# Changing a nanobody against an Hpt domain-containing protein

The target is an Hpt domain-containing protein from Alphaproteobacteria.

Target sequence: MSISPRALERMKELIGGDETVLAEILQSFIDEAEPLAEAVLAAARDGRLDLLGRAAHTIKSSARDFGDAEFAELCAAIEFGSKHGALVDAMESSQLIARGCLTLKEELAAYIGRELNGETT

Starting nanobody, numbered sequentially along the chain: EVQLQESGGGLVQAGGSLRLSCAASGRTFRIRIIGWFRQAPGKEREFVAEIFWNVDKTYYADSVKGRFTISRDNAKNTVYLQMNSLKPEDTAVYYCAAIRWFSDDFGYWGQGTQVTVSS

A model of the two together, with the target as the first chain:
Amino acid sequence: MSISPRALERMKELIGGDETVLAEILQSFIDEAEPLAEAVLAAARDGRLDLLGRAAHTIKSSARDFGDAEFAELCAAIEFGSKHGALVDAMESSQLIARGCLTLKEELAAYIGRELNGETT
Amino acid sequence: EVQLQESGGGLVQAGGSLRLSCAASGRTFRIRIIGWFRQAPGKEREFVAEIFWNVDKTYYADSVKGRFTISRDNAKNTVYLQMNSLKPEDTAVYYCAAIRWFSDDFGYWGQGTQVTVSS
Repeated sequence: MSISPRALERMKELIGGDETVLAEILQSFIDEAEPLAEAVLAAARDGRLDLLGRAAHTIKSSARDFGDAEFAELCAAIEFGSKHGALVDAMESSQLIARGCLTLKEELAAYIGRELNGETT
Repeated sequence: EVQLQESGGGLVQAGGSLRLSCAASGRTFRIRIIGWFRQAPGKEREFVAEIFWNVDKTYYADSVKGRFTISRDNAKNTVYLQMNSLKPEDTAVYYCAAIRWFSDDFGYWGQGTQVTVSS
């Protein structure tokens, strides 16, 4: 599971090529990733499958935008299972999503440092 | 957060024109798509037009295509809806709405502005 540079380039095209704006958009996800991961874990601990499914939906959308198709499919499966009462293990599912969300955070931070803040002359 | 504020509504005779404005404030870099919906009395809210926040890419409902034009002024963080050849069936409350990055849904909404087209 990993982000796609091609997907991030398409995001940049949709903002008119502005790398400063792209960095701000990516940083906003980075800032929210840990609270979102904790919310997923808390939803499972509290038996709130409605909240787990909504969080999985949100993270799925982000994973698709970043081109991480495998993580997006995982999020989609957990969203479906939460909505239909078909999750085998809600706590295990929440841990998978939380870990994947934090991995996205790390990969985006590296991309910003490598590709946007390291911009050459 | 993003805040949206509509203006420019009013009463106009059929065949007339009106321009609506939507001023965005707050963390406007979060906006991916911004546009307009309308709701007539007793009807469901319906899509009118949308534009990408940062590029000139637009979409229109079939019922307004050719009569309405959406545009933006990035310096003012404002989106416009130019409504020409207005008809009584265009009478509605018009809402500005936006989709943020990492979302599929219009999650930001203005309070609405009334447009009334008299025959």

Every structure and outcome here is predicted, and none comes from measurement.

## Candidate 1: F52Y

Should F52Y, in the binder's CDR2, be avoided?

Prediction: No, it should boost binding. Both rings rest against target L14, so the contacts do not reveal what the added hydroxyl contributes. This candidate becomes the template, the best design so far, against which further changes are judged.

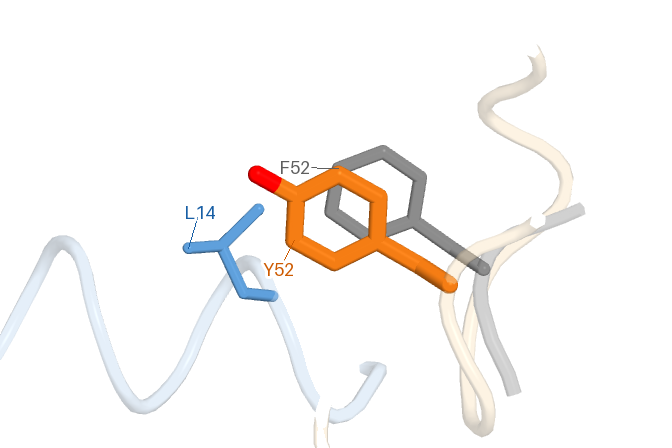
F52Y beside target L14, with the old side chain gray, the new one orange and target residues blue. Each close-up shows one of several predicted models, with close polar atoms joined by dashes; the text goes by what most predictions agree on, which may be fewer bonds.

## Candidate 2: F29L+S103R

Does the F29L+S103R variant lose affinity for the target?

Prediction: No, it is expected to gain affinity. In CDR1, binder F29 lies against target E24, I25 and S28, whereas the smaller leucine only grazes E24 and I25. In CDR3, a serine that brushes target S61 becomes an arginine long enough to lean on T58. This comparison cannot divide the credit, and both changes enter the template.

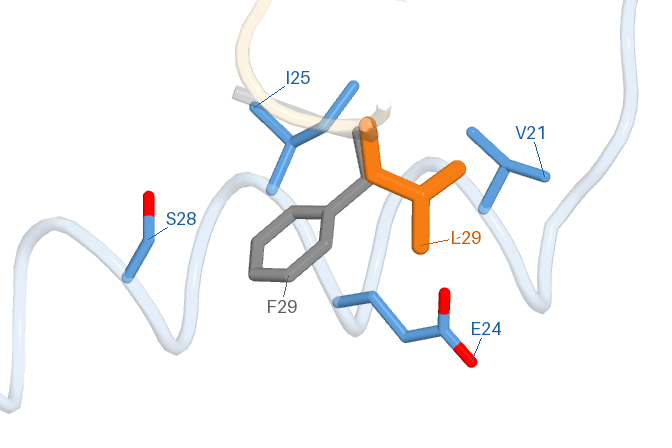
F29L with target V21, E24, I25 and S28.

## Candidate 3: R103S

Does R103S help or harm binding?

Prediction: It harms modelled binding. Restoring serine in CDR3 gives up target T58 and leaves no lasting contact in its place. Since binder L29 is retained, this shows a contribution from the arginine itself, which stays.

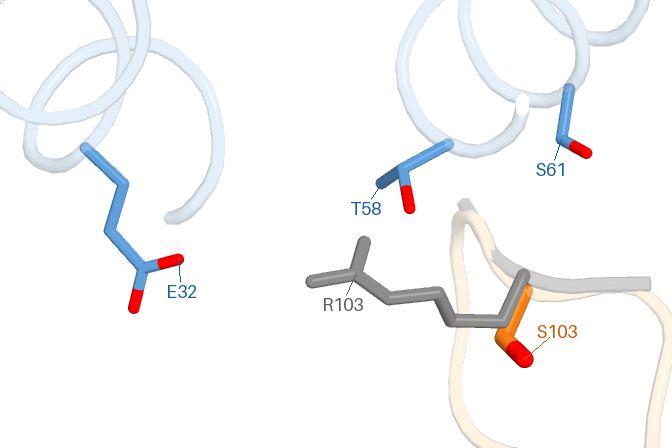
R103S with target E32, T58 and S61.

## Candidate 4: W101L+F102L

Does W101L+F102L make a better or a worse binder?

Prediction: A far worse binder, as computed. In CDR3, W101 covers target M11, L14, I15 and I25, while leucine reaches only M11 and I15. Binder F102 meets target M11, I25, F29, D65 and F66, but its replacement meets just L14 and D65.

The nanobody also shifts. Its Y52 and V55 leave target L14, R27 replaces R30 as the partner of target E32, and L29 and R30 settle against target I25. Two leucines probably cannot fill this greasy helical surface as the rings do. The template stands.

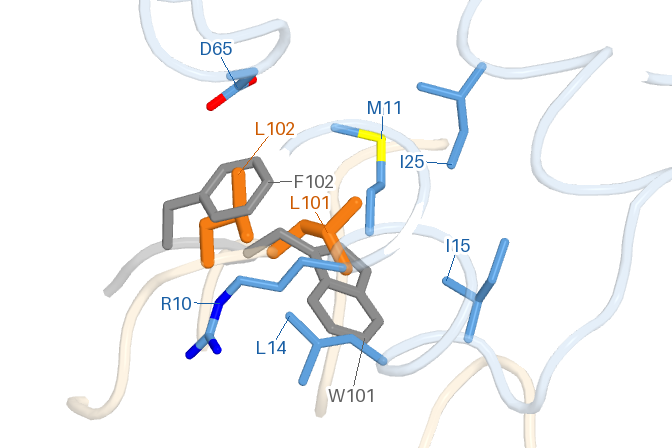
W101L+F102L with target R10, M11, L14, I15, I25 and D65, the old binder laid onto the new pose.

## Candidate 5: R30E+Y52D

Should R30E+Y52D be avoided?

Prediction: Yes, predicted binding drops sharply, and no reliable complex emerges. In the template, CDR1's R30 forms a salt bridge with target E32, and CDR2's Y52 touches target L14. Putting one acid opposite another and a second beside a hydrocarbon side chain could each be costly. Neither is kept.

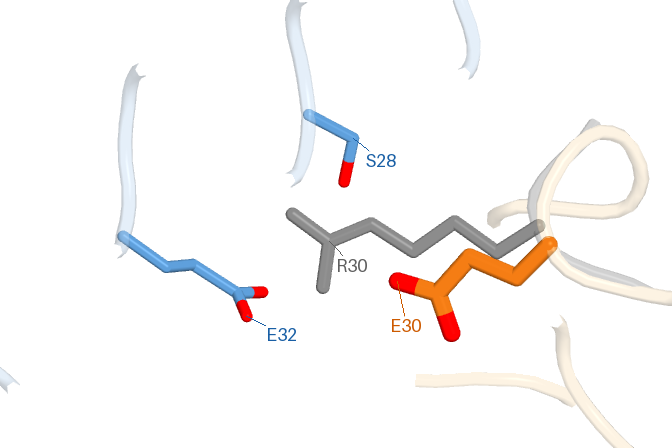
R30E with target S28 and E32.

## Candidate 6: F102W

Does the F102W variant lose affinity for the target?

Prediction: Yes, computed affinity falls. The larger CDR3 ring keeps target M11, I25, F29, D65 and F66, adds L26 and S62, and hydrogen-bonds to S28 and the I25 backbone. Binder R32 also gains a salt bridge to target D65. The extra contacts do not explain a loss, though bulk or a polar group may be awkward in this largely nonpolar pocket. Phenylalanine stays.

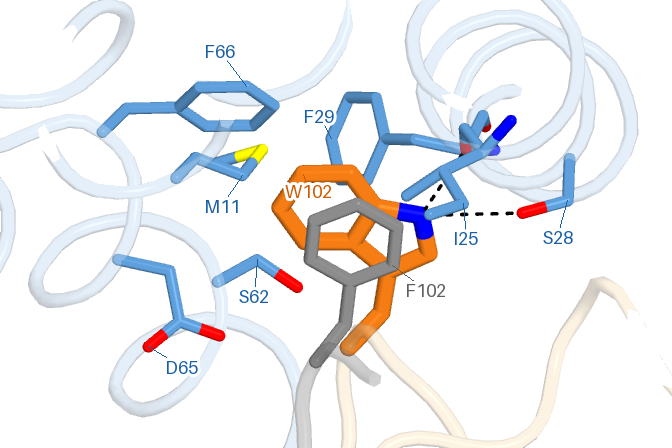
F102W with target M11, I25, S28, F29, S62, D65 and F66.

## Candidate 7: F102Y

Does F102Y help or harm binding?

Prediction: It is expected to harm binding. Tyrosine retains target I25, F29, D65 and F66 and adds S62, but loses M11. It hydrogen-bonds to the target's I25 backbone and, through its own backbone, to D65. Like tryptophan, it brings size and polarity, suggesting that the pocket prefers a plain phenyl ring. The template is unchanged.

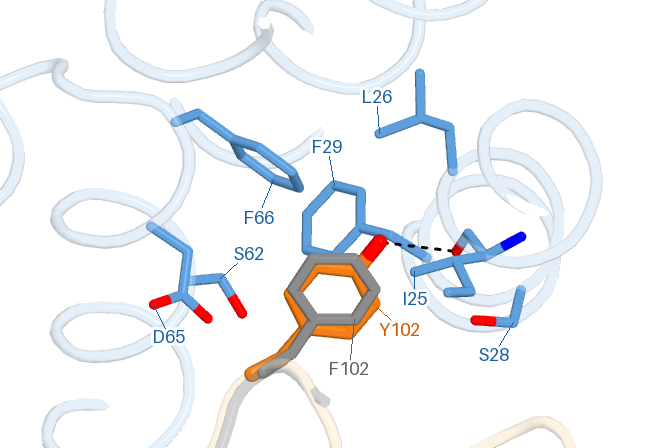
F102Y with target I25, L26, S28, F29, S62, D65 and F66.

## Candidate 8: R103H

Does R103H make a better or a worse binder?

Prediction: A worse binder in the model. Histidine trades the arginine's contact with target T58 for a hydrogen bond to E32. Binder R30 leaves target E32, bridging to E24 and D31 and lying against S28 instead. Shorter and mostly uncharged, histidine may be a poor substitute near an acid. Arginine remains.

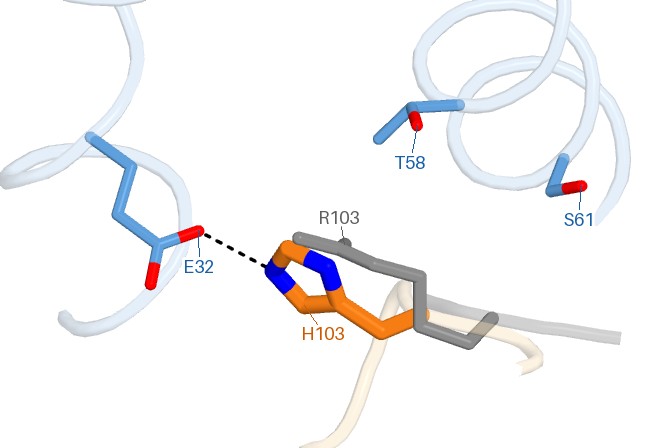
R103H with target E32, T58 and S61.

## Candidate 9: D104W

Should D104W be avoided?

Prediction: Yes, binding is predicted to fall steeply. The CDR3 aspartate hydrogen-bonds to target H57, while the tryptophan variant cannot be placed with any certainty. A large ring may crowd this polar spot or disturb the loop. It is dropped.

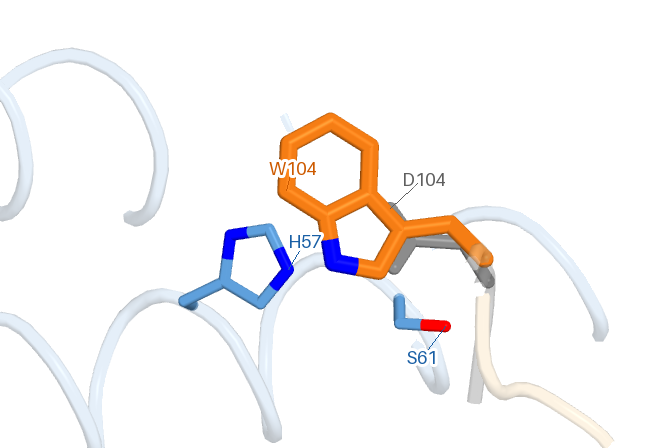
D104W with target H57 and S61, the variant laid onto the earlier design's pose.

## Candidate 10: L29V+W101P

Does the L29V+W101P variant lose affinity for the target?

Prediction: Yes, a large loss is expected, with no dependable binding position. Binder L29 only skims target E24 and I25, whereas W101 spans M11, L14, I15 and I25. Proline removes that broad ring and constrains the CDR3 backbone, making it the likelier cause, although valine's effect is not separated. The template keeps both residues.

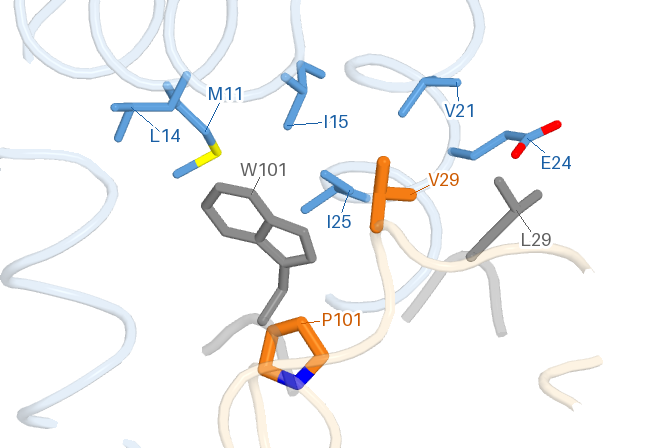
L29V+W101P with target M11, L14, I15, V21, E24 and I25.

## Candidate 11: R103Y

Does R103Y help or harm binding?

Prediction: It harms computed binding, so it is discarded. Tyrosine rests on target T58 just as arginine does, and binder L29 gains target V21. Touching T58 is evidently not enough. Serine, histidine and tyrosine all lack arginine's dependable positive charge, which may matter near target E32.

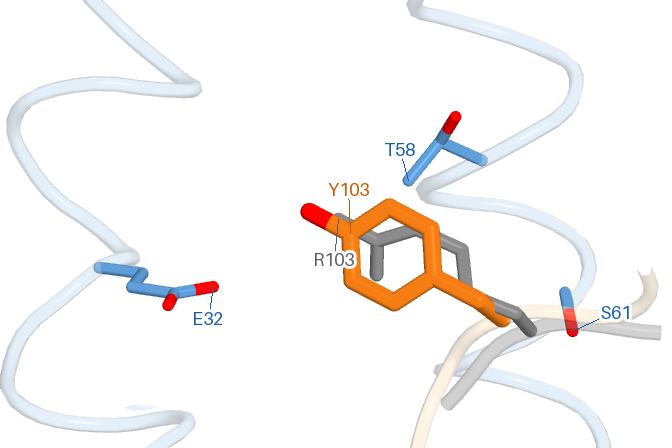
R103Y with target E32, T58 and S61.

## Candidate 12: R100Y

Does R100Y make a better or a worse binder?

Prediction: Neither; modelled binding stays comparable. This CDR3 position loses its salt bridge to target E32, and tyrosine finds no consistent partner, while binder L29 settles on target I25. The bridge seems dispensable, perhaps because binder R30 still pairs with E32. With no gain, the template stands.

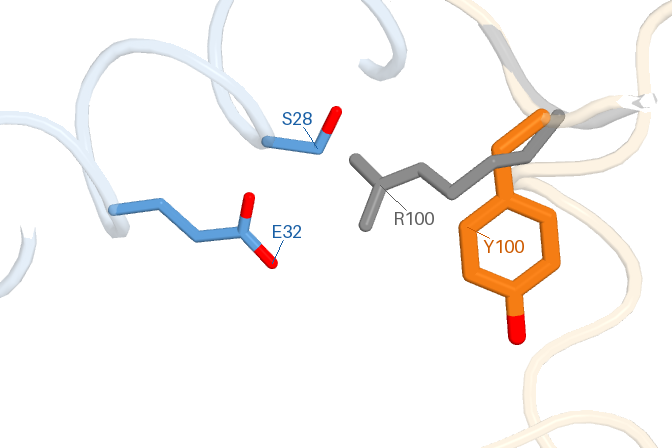
R100Y with target S28 and E32.

## Candidate 13: Y52L+W101Y

Should Y52L+W101Y be avoided?

Prediction: Yes, expected binding is much weaker, and the complex is too uncertain to read. Binder Y52 and W101 both touch target L14 in the template, with W101 also covering M11, I15 and I25. Shrinking both may leave that hydrophobic patch poorly covered, though either change could be responsible. Neither goes forward.

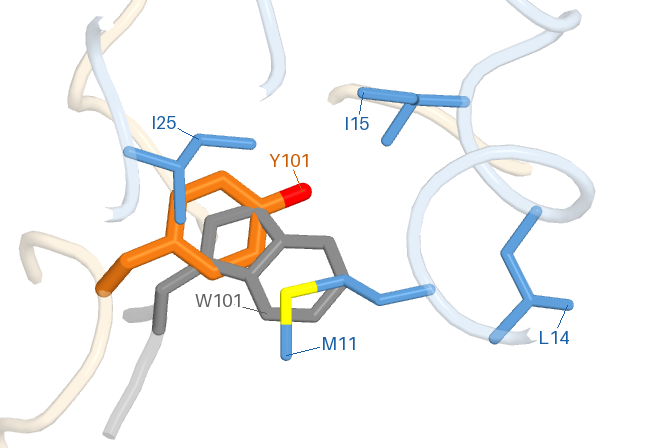
W101Y with target M11, L14, I15 and I25.

## Candidate 14: R103S+D104S

Does the R103S+D104S variant lose affinity for the target?

Prediction: Yes, predicted affinity falls greatly. The contact with target T58 and the hydrogen bond to H57 give way to two serines that scarcely reach S61, although binder L29 gains target V21. The loss exceeds that of R103S alone, suggesting that D104 also contributes. Both template residues remain.

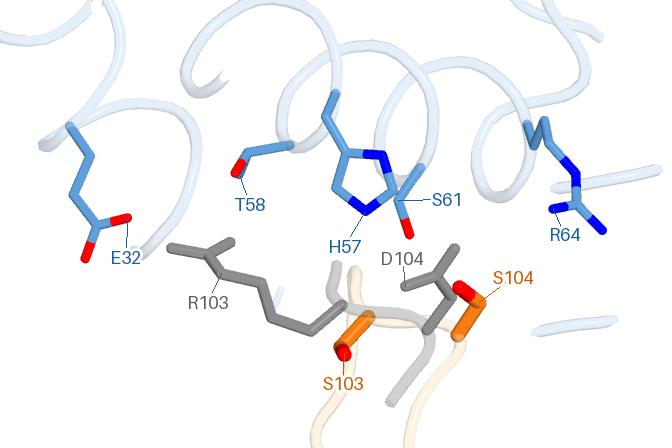
R103S+D104S with target E32, H57, T58, S61 and R64.

## Candidate 15: N54Y

Does N54Y help or harm binding?

Prediction: It should help. The CDR2 asparagine touches only target I15, while tyrosine extends across I15, V21 and I25. An aromatic face probably suits these branched hydrocarbon side chains better than a small polar amide. This is the new template.

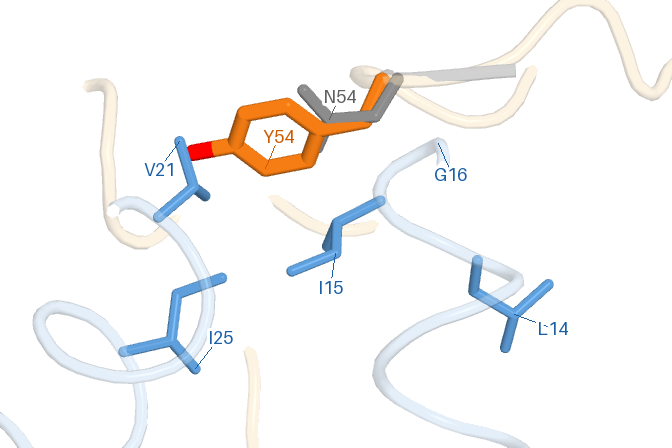
N54Y with target L14, I15, G16, V21 and I25.

## Candidate 16: I99E+D105G

Does I99E+D105G make a better or a worse binder?

Prediction: A better binder, by computation. Neither CDR3 position holds a persistent target contact before or after. Elsewhere, binder R30 gains a hydrogen bond to target S28 and binder R32 a salt bridge to target D65. Binder R100 loses its bridge to target E32, and D104 its bond to target H57, so that bond is not essential. The effect may come indirectly through loop shape, and neither change can be credited alone. Both are kept.

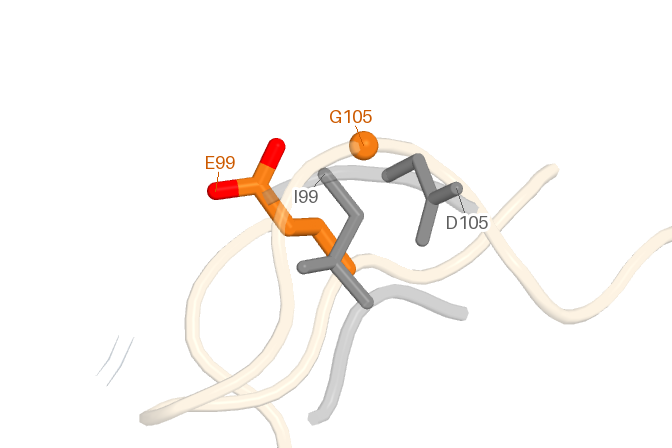
I99E+D105G, with no target residue close enough to be drawn.

## The resulting design

The best design overall carries F29L+F52Y+N54Y+I99E+S103R+D105G. It has a confidently modelled interface and is predicted to bind far better than the starting nanobody.

Final sequence: EVQLQESGGGLVQAGGSLRLSCAASGRTLRIRIIGWFRQAPGKEREFVAEIYWYVDKTYYADSVKGRFTISRDNAKNTVYLQMNSLKPEDTAVYYCAAERWFRDGFGYWGQGTQVTVSS

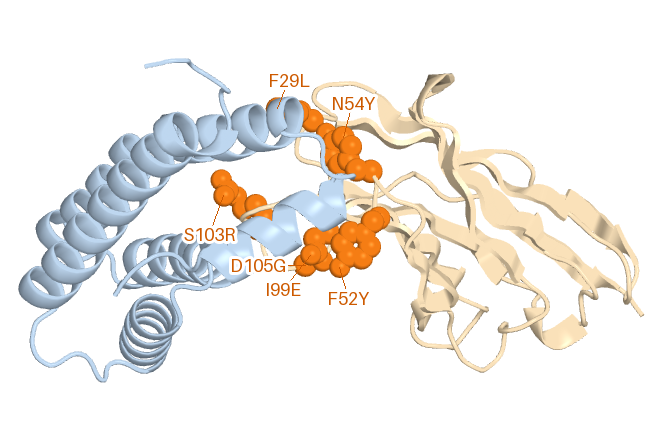
The final complex, with the target pale blue, the binder pale orange and side chains that differ from the start as orange spheres.

## What this target wants

The predictions favor aromatic coverage of the target's hydrophobic helical face. Binder W101 spans target M11, L14, I15 and I25, while F102 sits among target M11, I25, F29, S62, D65 and F66. From CDR2, Y52 and V55 cover target L14, and Y54 covers target I15 and V21.

Around this core, they favor arginines facing acids: binder R30 and R103 pair with target E32, and binder R32 with target D65. Position 103 prefers arginine to every alternative tried, and 104 seems best left as aspartate, whereas 100 tolerates tyrosine.

They disfavor larger, more polar rings at binder position 102, even with added hydrogen bonds, and tryptophan at 104. Replacing W101 or putting acids at 30 and 52 also looks risky, although that evidence comes only from paired changes.